The target is an SH3b domain-containing protein from Aureibaculum.

Target sequence: MKKQIIVLIAVLFSATCSYSQSCPFTSLKVYLIDDGTETNIRATPNGKIVLKLNHEQDYYTVELLALKKEWFKIKTIISIEANDINIPGDIGWIHRSVIGASTRKDVKLLDAPINGTFVGTIEQETGVSVLDVCSDWVKVEFNGSIGWIASEWLCGNPVTTCP

Starting nanobody, numbered sequentially along the chain: QVQLVESGGGLVQAGGSLRLSCAASGFIFSKYISYWYRQAPGKEREWVAAISPRGSYTRYADSVKGRFTISRDNAKNTVYLQMNSLKPEDTAVYYCNVGRFTRRDLMLQYWGQGTQVTVSA

Here is the predicted structure of the unmutated complex.
């Protein structure tokens, strides 16, 4: 039997610099995904936890301001149940794995913003993970497919689909 | 195991009122957004109203705003739809639904069997 060797490819972060460069955007309203645990808000990317959000009987929206690696800079946490939410220092950081939005309509995924190539279609009223934001374009993940959608077709409301 | 049971439907004249109830069991009701949907004969199911887990956030379809009120009583595991100023166009089977579509697990939505509402001219 031939022995299969799994080649462990070490991807240096510097080798992906052009891939990981941020594209500016002003802000984007999104909702927090309940992954079965409390959501941690941190003072710095991957830093000290300054606030924990409980999902047992509430839903939350946040305003995304920037992305650094896998961490979104946020402000303006709104509790759907109208609980007071205050981030110590007014600015927080949250891991992108808990950032979601829903599609307003059937949308095409593109492999790049603006002039990208078609990757697939996501049906309307579908929840997606938000991975990145560039101007008016949002990089999403759904069922293993990754692509860009114009932000106008996404809904950050955790209760409705923004009809 | 999971059950949503709608009740309170019936025949009513235009301008009348009905109150629908949906009793929930078999899951932690207070963690879920509750919805009412309806389906008229020959039409697709349409959303009517939504209420947040603690009841402080409500939303309505434009066709029912000002006439219908959604509410919930978590102690009784029940969601309600008060329907006033009923019109023949409100004739449909009304469905209770609960969900947490902010999660990736598609099996978090539960549906009732429906209750018929008929509004005569």

All structures and changes in binding described here are computed predictions, and none has been checked by experiment.

Trial 1. What happens when the binder takes Y57I in CDR2 together with F101S in CDR3?

Prediction: The pair is expected to hurt binding. In the parent sequence, Y57 lies against target I80 and V159 and hydrogen-bonds to N157, while F101 covers target P158, V159 and T160. The variant cannot be placed reliably on the target. Removing two aromatic rings probably costs nonpolar contact, but their effects cannot be separated, and neither mutation is kept.

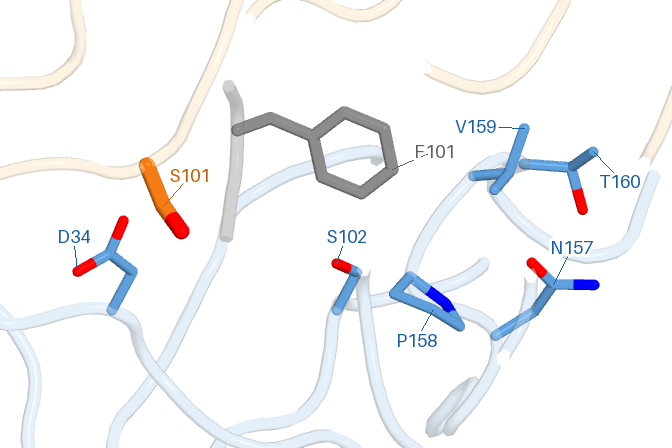
F101S near target P158, V159 and T160, with the variant laid onto the parent's pose, the old side chain in gray, the new one in orange and target residues in blue. In every panel, a dashed line is a polar contact in that particular model; the text goes by what most predictions agree on, which may be fewer bonds.

Trial 2. How does the binder fare with R54H in CDR2?

Prediction: This mutation is predicted to weaken binding. R54 rests against target Q57 and E81, and its backbone hydrogen-bonds to E81. With histidine, no dependable binding geometry emerges. A shorter, mostly uncharged side chain may suit this acidic neighborhood less well than arginine, which stays.

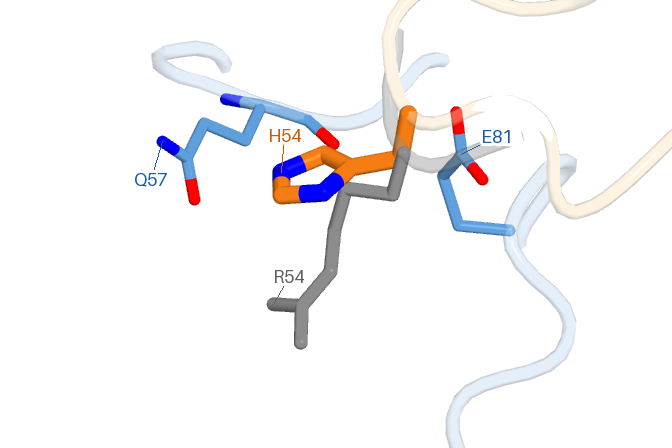
R54H with target Q57 and E81.

Trial 3. What if R54H is combined with G99F in the binder's CDR3?

Prediction: The combination is predicted to be deleterious. G99 only grazes target Y59, and the variant's placement is too uncertain to show what a phenylalanine would touch. Since R54H is unfavorable alone, the result says little about G99F. Both are discarded.

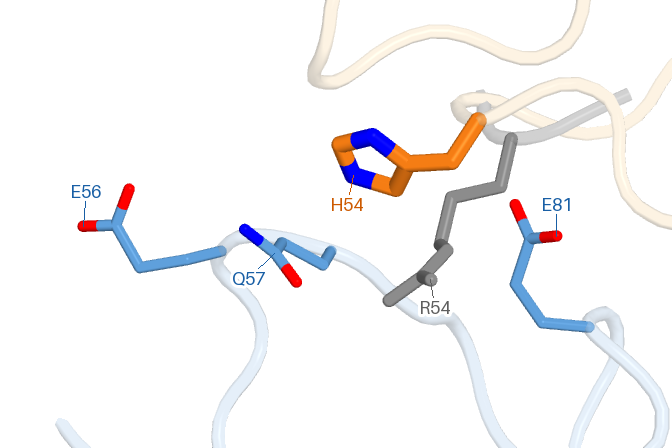
R54H with target E56, Q57 and E81.

Trial 4. What does S30H do in the binder's CDR1?

Prediction: It is predicted to impair binding. S30 forms a hydrogen bond with target Q57, and the histidine variant has no trustworthy pose. The larger ring may not fit where the small hydroxyl does, so the parent sequence stands.

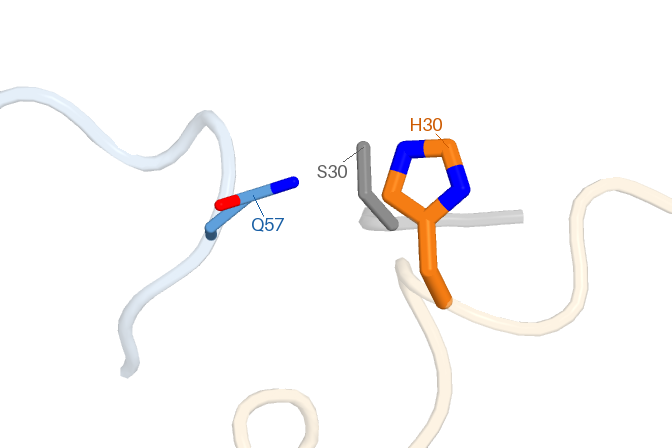
S30H beside target Q57.

Trial 5. What follows from F101I in the binder's CDR3?

Prediction: Binding is predicted to strengthen. Phenylalanine contacts target P158, V159 and T160, whereas isoleucine keeps P158 and turns to target Y31 and Y59. Binder R54 also gains a salt bridge with target D58. The compact, branched side chain seems to fit better among the two tyrosines and the proline. F101I becomes part of the parent sequence.

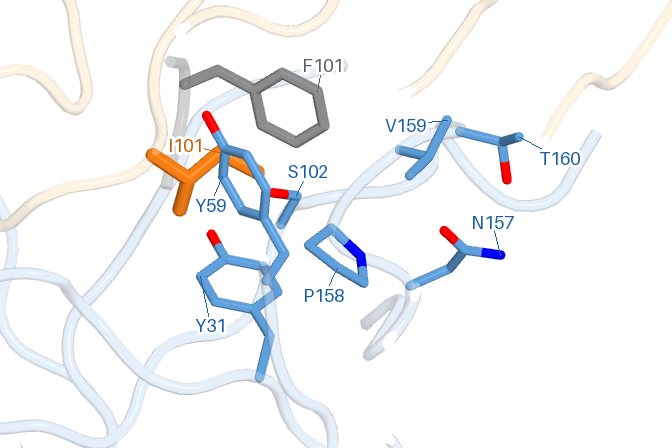
F101I with target Y31, Y59, P158, V159 and T160.

Trial 6. How does S56N in the binder's CDR2 compare with the updated parent sequence?

Prediction: The mutation is predicted to be neutral. Asparagine keeps the contact with target E81 and the hydrogen bonds involving either backbone, but lacks serine's bond between the side chains. Binder R54 also loses a hydrogen bond to the backbone of target Q57. These bonds appear to contribute little, and serine is retained.

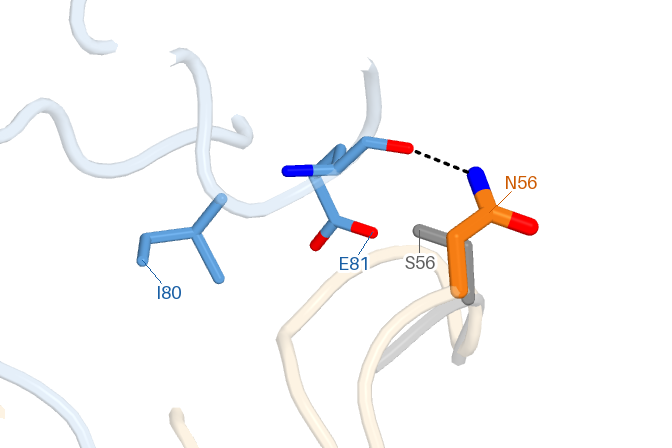
S56N near target I80 and E81.

Trial 7. What is the effect of L106E in the binder's CDR3?

Prediction: It is expected to hurt binding severely. In the parent sequence, L106 sits against G127 and V128 on a target strand, but glutamate finds no lasting partner. Binder R54 and S56 also lose hydrogen bonds to the backbones of target Q57 and E81, respectively. A negative charge is plausibly unwelcome beside this nonpolar patch, on a face already rich in acidic residues. Leucine stays.

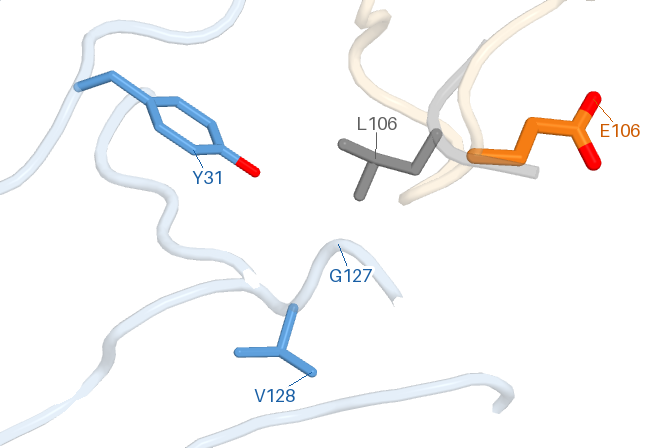
L106E with target Y31, G127 and V128.

Trial 8. What happens with binder mutations Y35Q in CDR1 and T102Q in CDR3?

Prediction: This variant is far inferior by the score. Y35 leans on target V159 and hydrogen-bonds to its backbone, while T102 now just brushes target I33 and D34. No reliable complex is modelled for the variant. Losing the tyrosine is the likelier cause, given its closer involvement, but neither mutation is tested alone. Both are dropped.

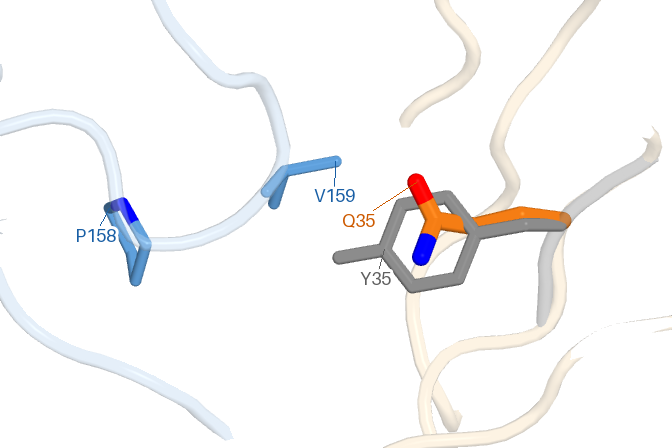
Y35Q near target P158 and V159, with the variant laid onto the parent's pose.

Trial 9. What about L106V in the binder's CDR3?

Prediction: Predicted binding stays about the same. The shorter valine gives up leucine's contact with target G127 and V128 and makes no persistent replacement. Because glutamate loses the same contact and fares much worse, its penalty probably comes from its charge or polarity more than from the missing packing. The parent sequence keeps L106.

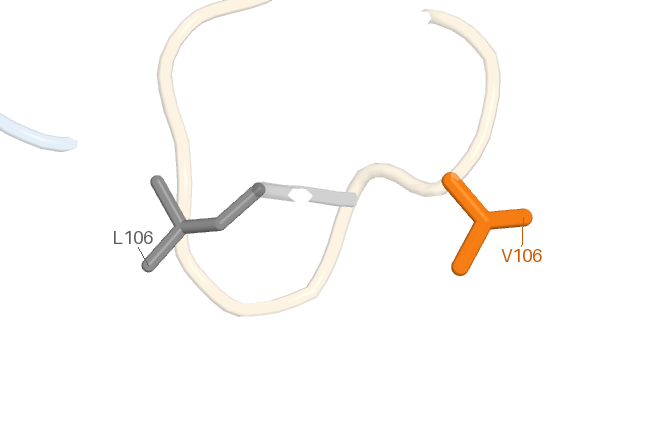
L106V, with the parent binder laid onto the new pose and no target residue close enough to be drawn.

Trial 10. How does the binder respond to K31Y in CDR1 plus S52H in CDR2?

Prediction: Together they are predicted to weaken binding greatly. K31 lies along target E56 and forms a salt bridge with it, while its backbone hydrogen-bonds to target Y59. S52 hydrogen-bonds to target E81. The variant's position on the target is uncertain. Losing a positive charge, crowding the serine's site, or both could be responsible, and neither mutation is carried forward.

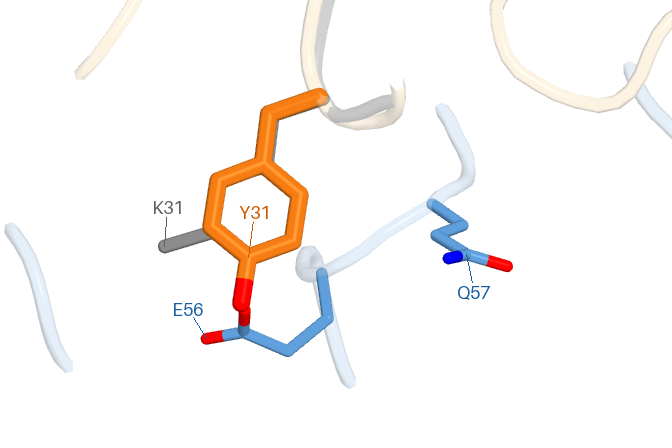
K31Y near target E56 and Q57, with the variant laid onto the parent's pose.

Trial 11. What does I101N do in the binder's CDR3?

Prediction: Asparagine is predicted to impair binding. Isoleucine touches target Y31, Y59 and P158, and of these asparagine keeps only Y31. A polar amide is apparently a poor match for a site lined with tyrosine and proline rings, so isoleucine remains.

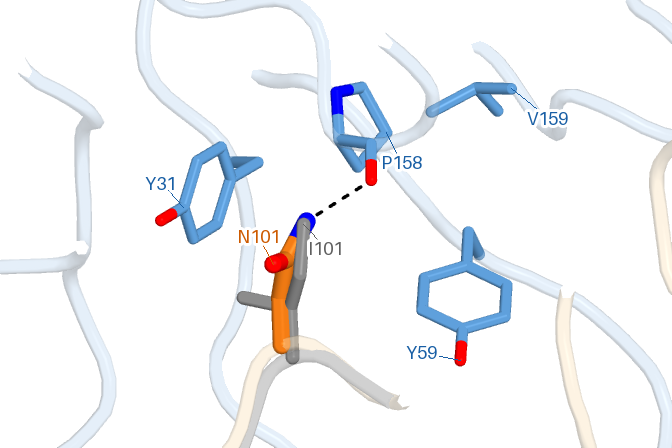
I101N with target Y31, Y59, P158 and V159.

Trial 12. And what does I101L do at the same binder position?

Prediction: This swap is predicted to be neutral. Leucine makes only light contact with target Y31 and P158 and loses Y59. The contacts alone do not explain why it matches isoleucine, though keeping an aliphatic side chain of the same size may be enough. The parent sequence is unchanged.

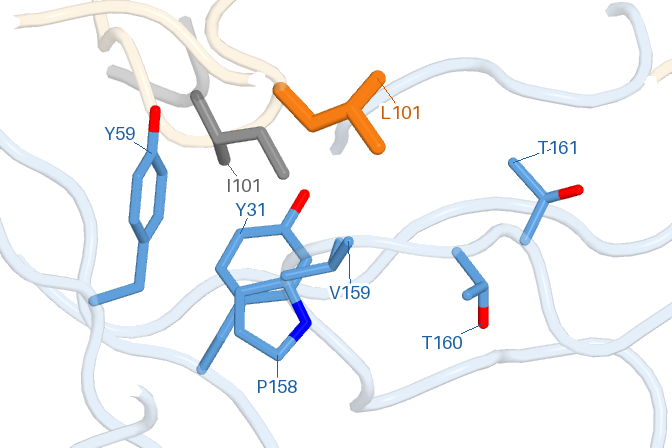
I101L with target Y31, Y59, P158 and V159.

Trial 13. What comes of pairing binder mutations K31R in CDR1 and P53L in CDR2?

Prediction: The pair is expected to help binding. R31 still touches target E56, although the salt bridge and the backbone hydrogen bond to target Y59 disappear, as does binder S30's bond to target Q57. L53 keeps proline's contacts with target Q57 and Y59, adds D58, and hydrogen-bonds through its backbone to E81. Unlike proline, leucine has a backbone NH to donate, which may explain the new bond. The added contacts point toward P53L, but neither mutation is isolated. Both enter the parent sequence.

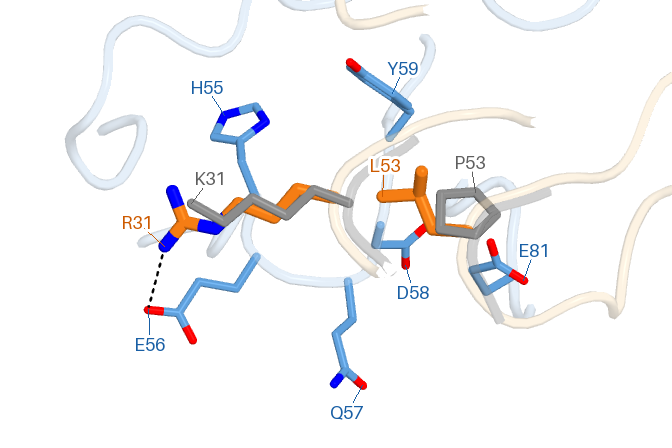
P53L and K31R with target E56, Q57, D58, Y59 and E81.

Trial 14. How does S52I in the binder's CDR2 perform?

Prediction: It is predicted to be strongly deleterious. Serine hydrogen-bonds to target E81, which an isoleucine side chain cannot do, and the variant settles into no credible pose. The earlier variant containing S52H also fares very poorly, consistent with a site that needs something small and polar. S52 is preserved.

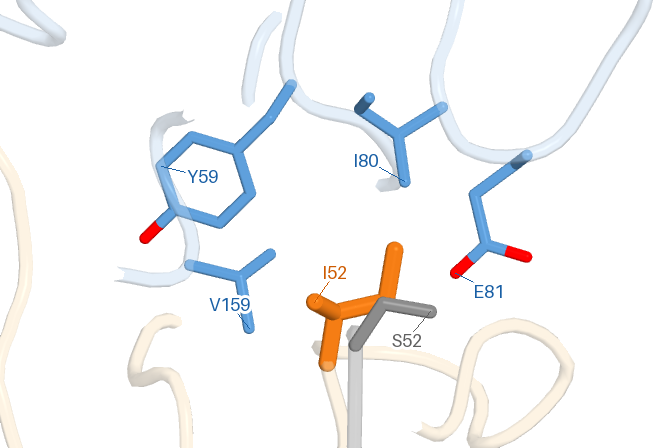
S52I with target Y59, I80, E81 and V159.

Trial 15. What is the result of G99R in the binder's CDR3?

Prediction: Arginine is predicted to improve binding. Glycine has no consistent contact with the target, whereas R99 reaches target E125 and forms a salt bridge. Binder R54 loses its salt bridge with target D58, but the new charge pair seems to outweigh that loss. G99R joins the parent sequence.

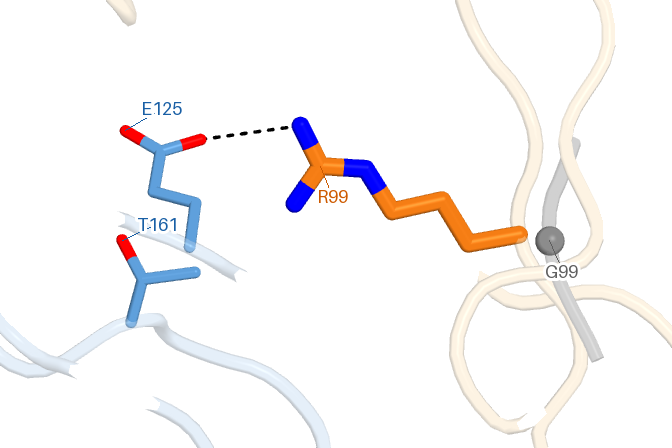
G99R with target E125 and T161.

Trial 16. What happens when the binder combines S56G in CDR2 with I101L in CDR3?

Prediction: The combination is predicted to be beneficial. G56 keeps only its backbone hydrogen bond to target E81. L101 retains the contacts that isoleucine has in this parent with target Y31, Y59 and P158, plus its backbone bonds to D34 and Y59, but loses target I33. Binder R100 gains contact with target D34, while binder R103 loses a backbone bond to it.

These contacts do not readily explain the gain. Glycine may let CDR2 turn more easily, but the neutral result for I101L alone comes from an earlier parent, so the credit cannot be assigned. Both mutations are kept.

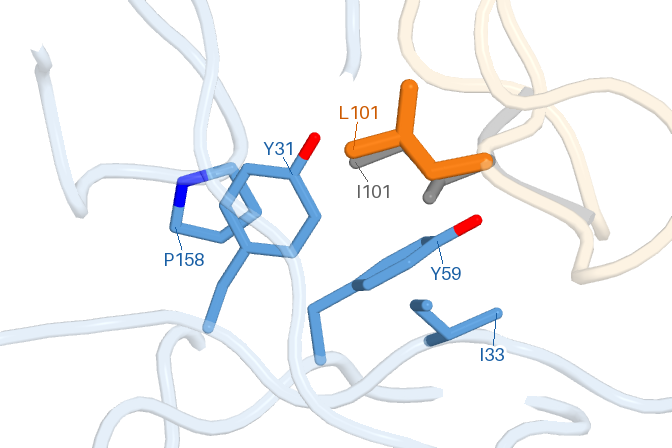
I101L with target Y31, I33, Y59 and P158.

This last variant is the best design overall and is predicted to bind far better than the starting nanobody, with a confidently modelled interface. It differs from the start by K31R, P53L, S56G, G99R and F101L.

Final sequence: QVQLVESGGGLVQAGGSLRLSCAASGFIFSRYISYWYRQAPGKEREWVAAISLRGGYTRYADSVKGRFTISRDNAKNTVYLQMNSLKPEDTAVYYCNVRRLTRRDLMLQYWGQGTQVTVSA

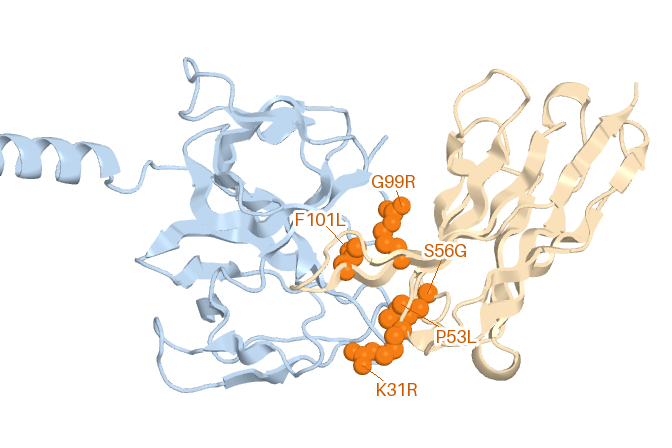
The whole final complex, with the target in pale blue, the binder in pale orange and the side chains that differ from the start as orange spheres.

Against this target, the predictions favor a nonpolar core surrounded by positive charges. Binder position 101 does best with isoleucine or leucine against target Y31, Y59 and P158. Binder I33, Y35 and Y57 gather around target V159, and the two tyrosines add hydrogen bonds. They look worth keeping, although none is tested alone. Position 106, facing target G127 and V128, accepts leucine or valine.

Around that core, arginines meet the target's acidic residues. In the final model, binder R99 pairs with target E125, R31 and R100 with D34, and R103 with D35. Of these, only R99 is supported by a single mutation.

CDR2 holds target E81. Here the predictions favor a small hydrogen-bonding serine at binder position 52 and arginine at 54. Leucine at 53 and glycine at 56 offer backbone bonds, and each arrives as part of a favorable pair. Position 56 does not appear to need a side-chain hydrogen bond.

The changes to avoid, by these predictions, are bulky residues at binder position 52, histidine at 30 or 54, a polar side chain at 101 and a negative charge at 106.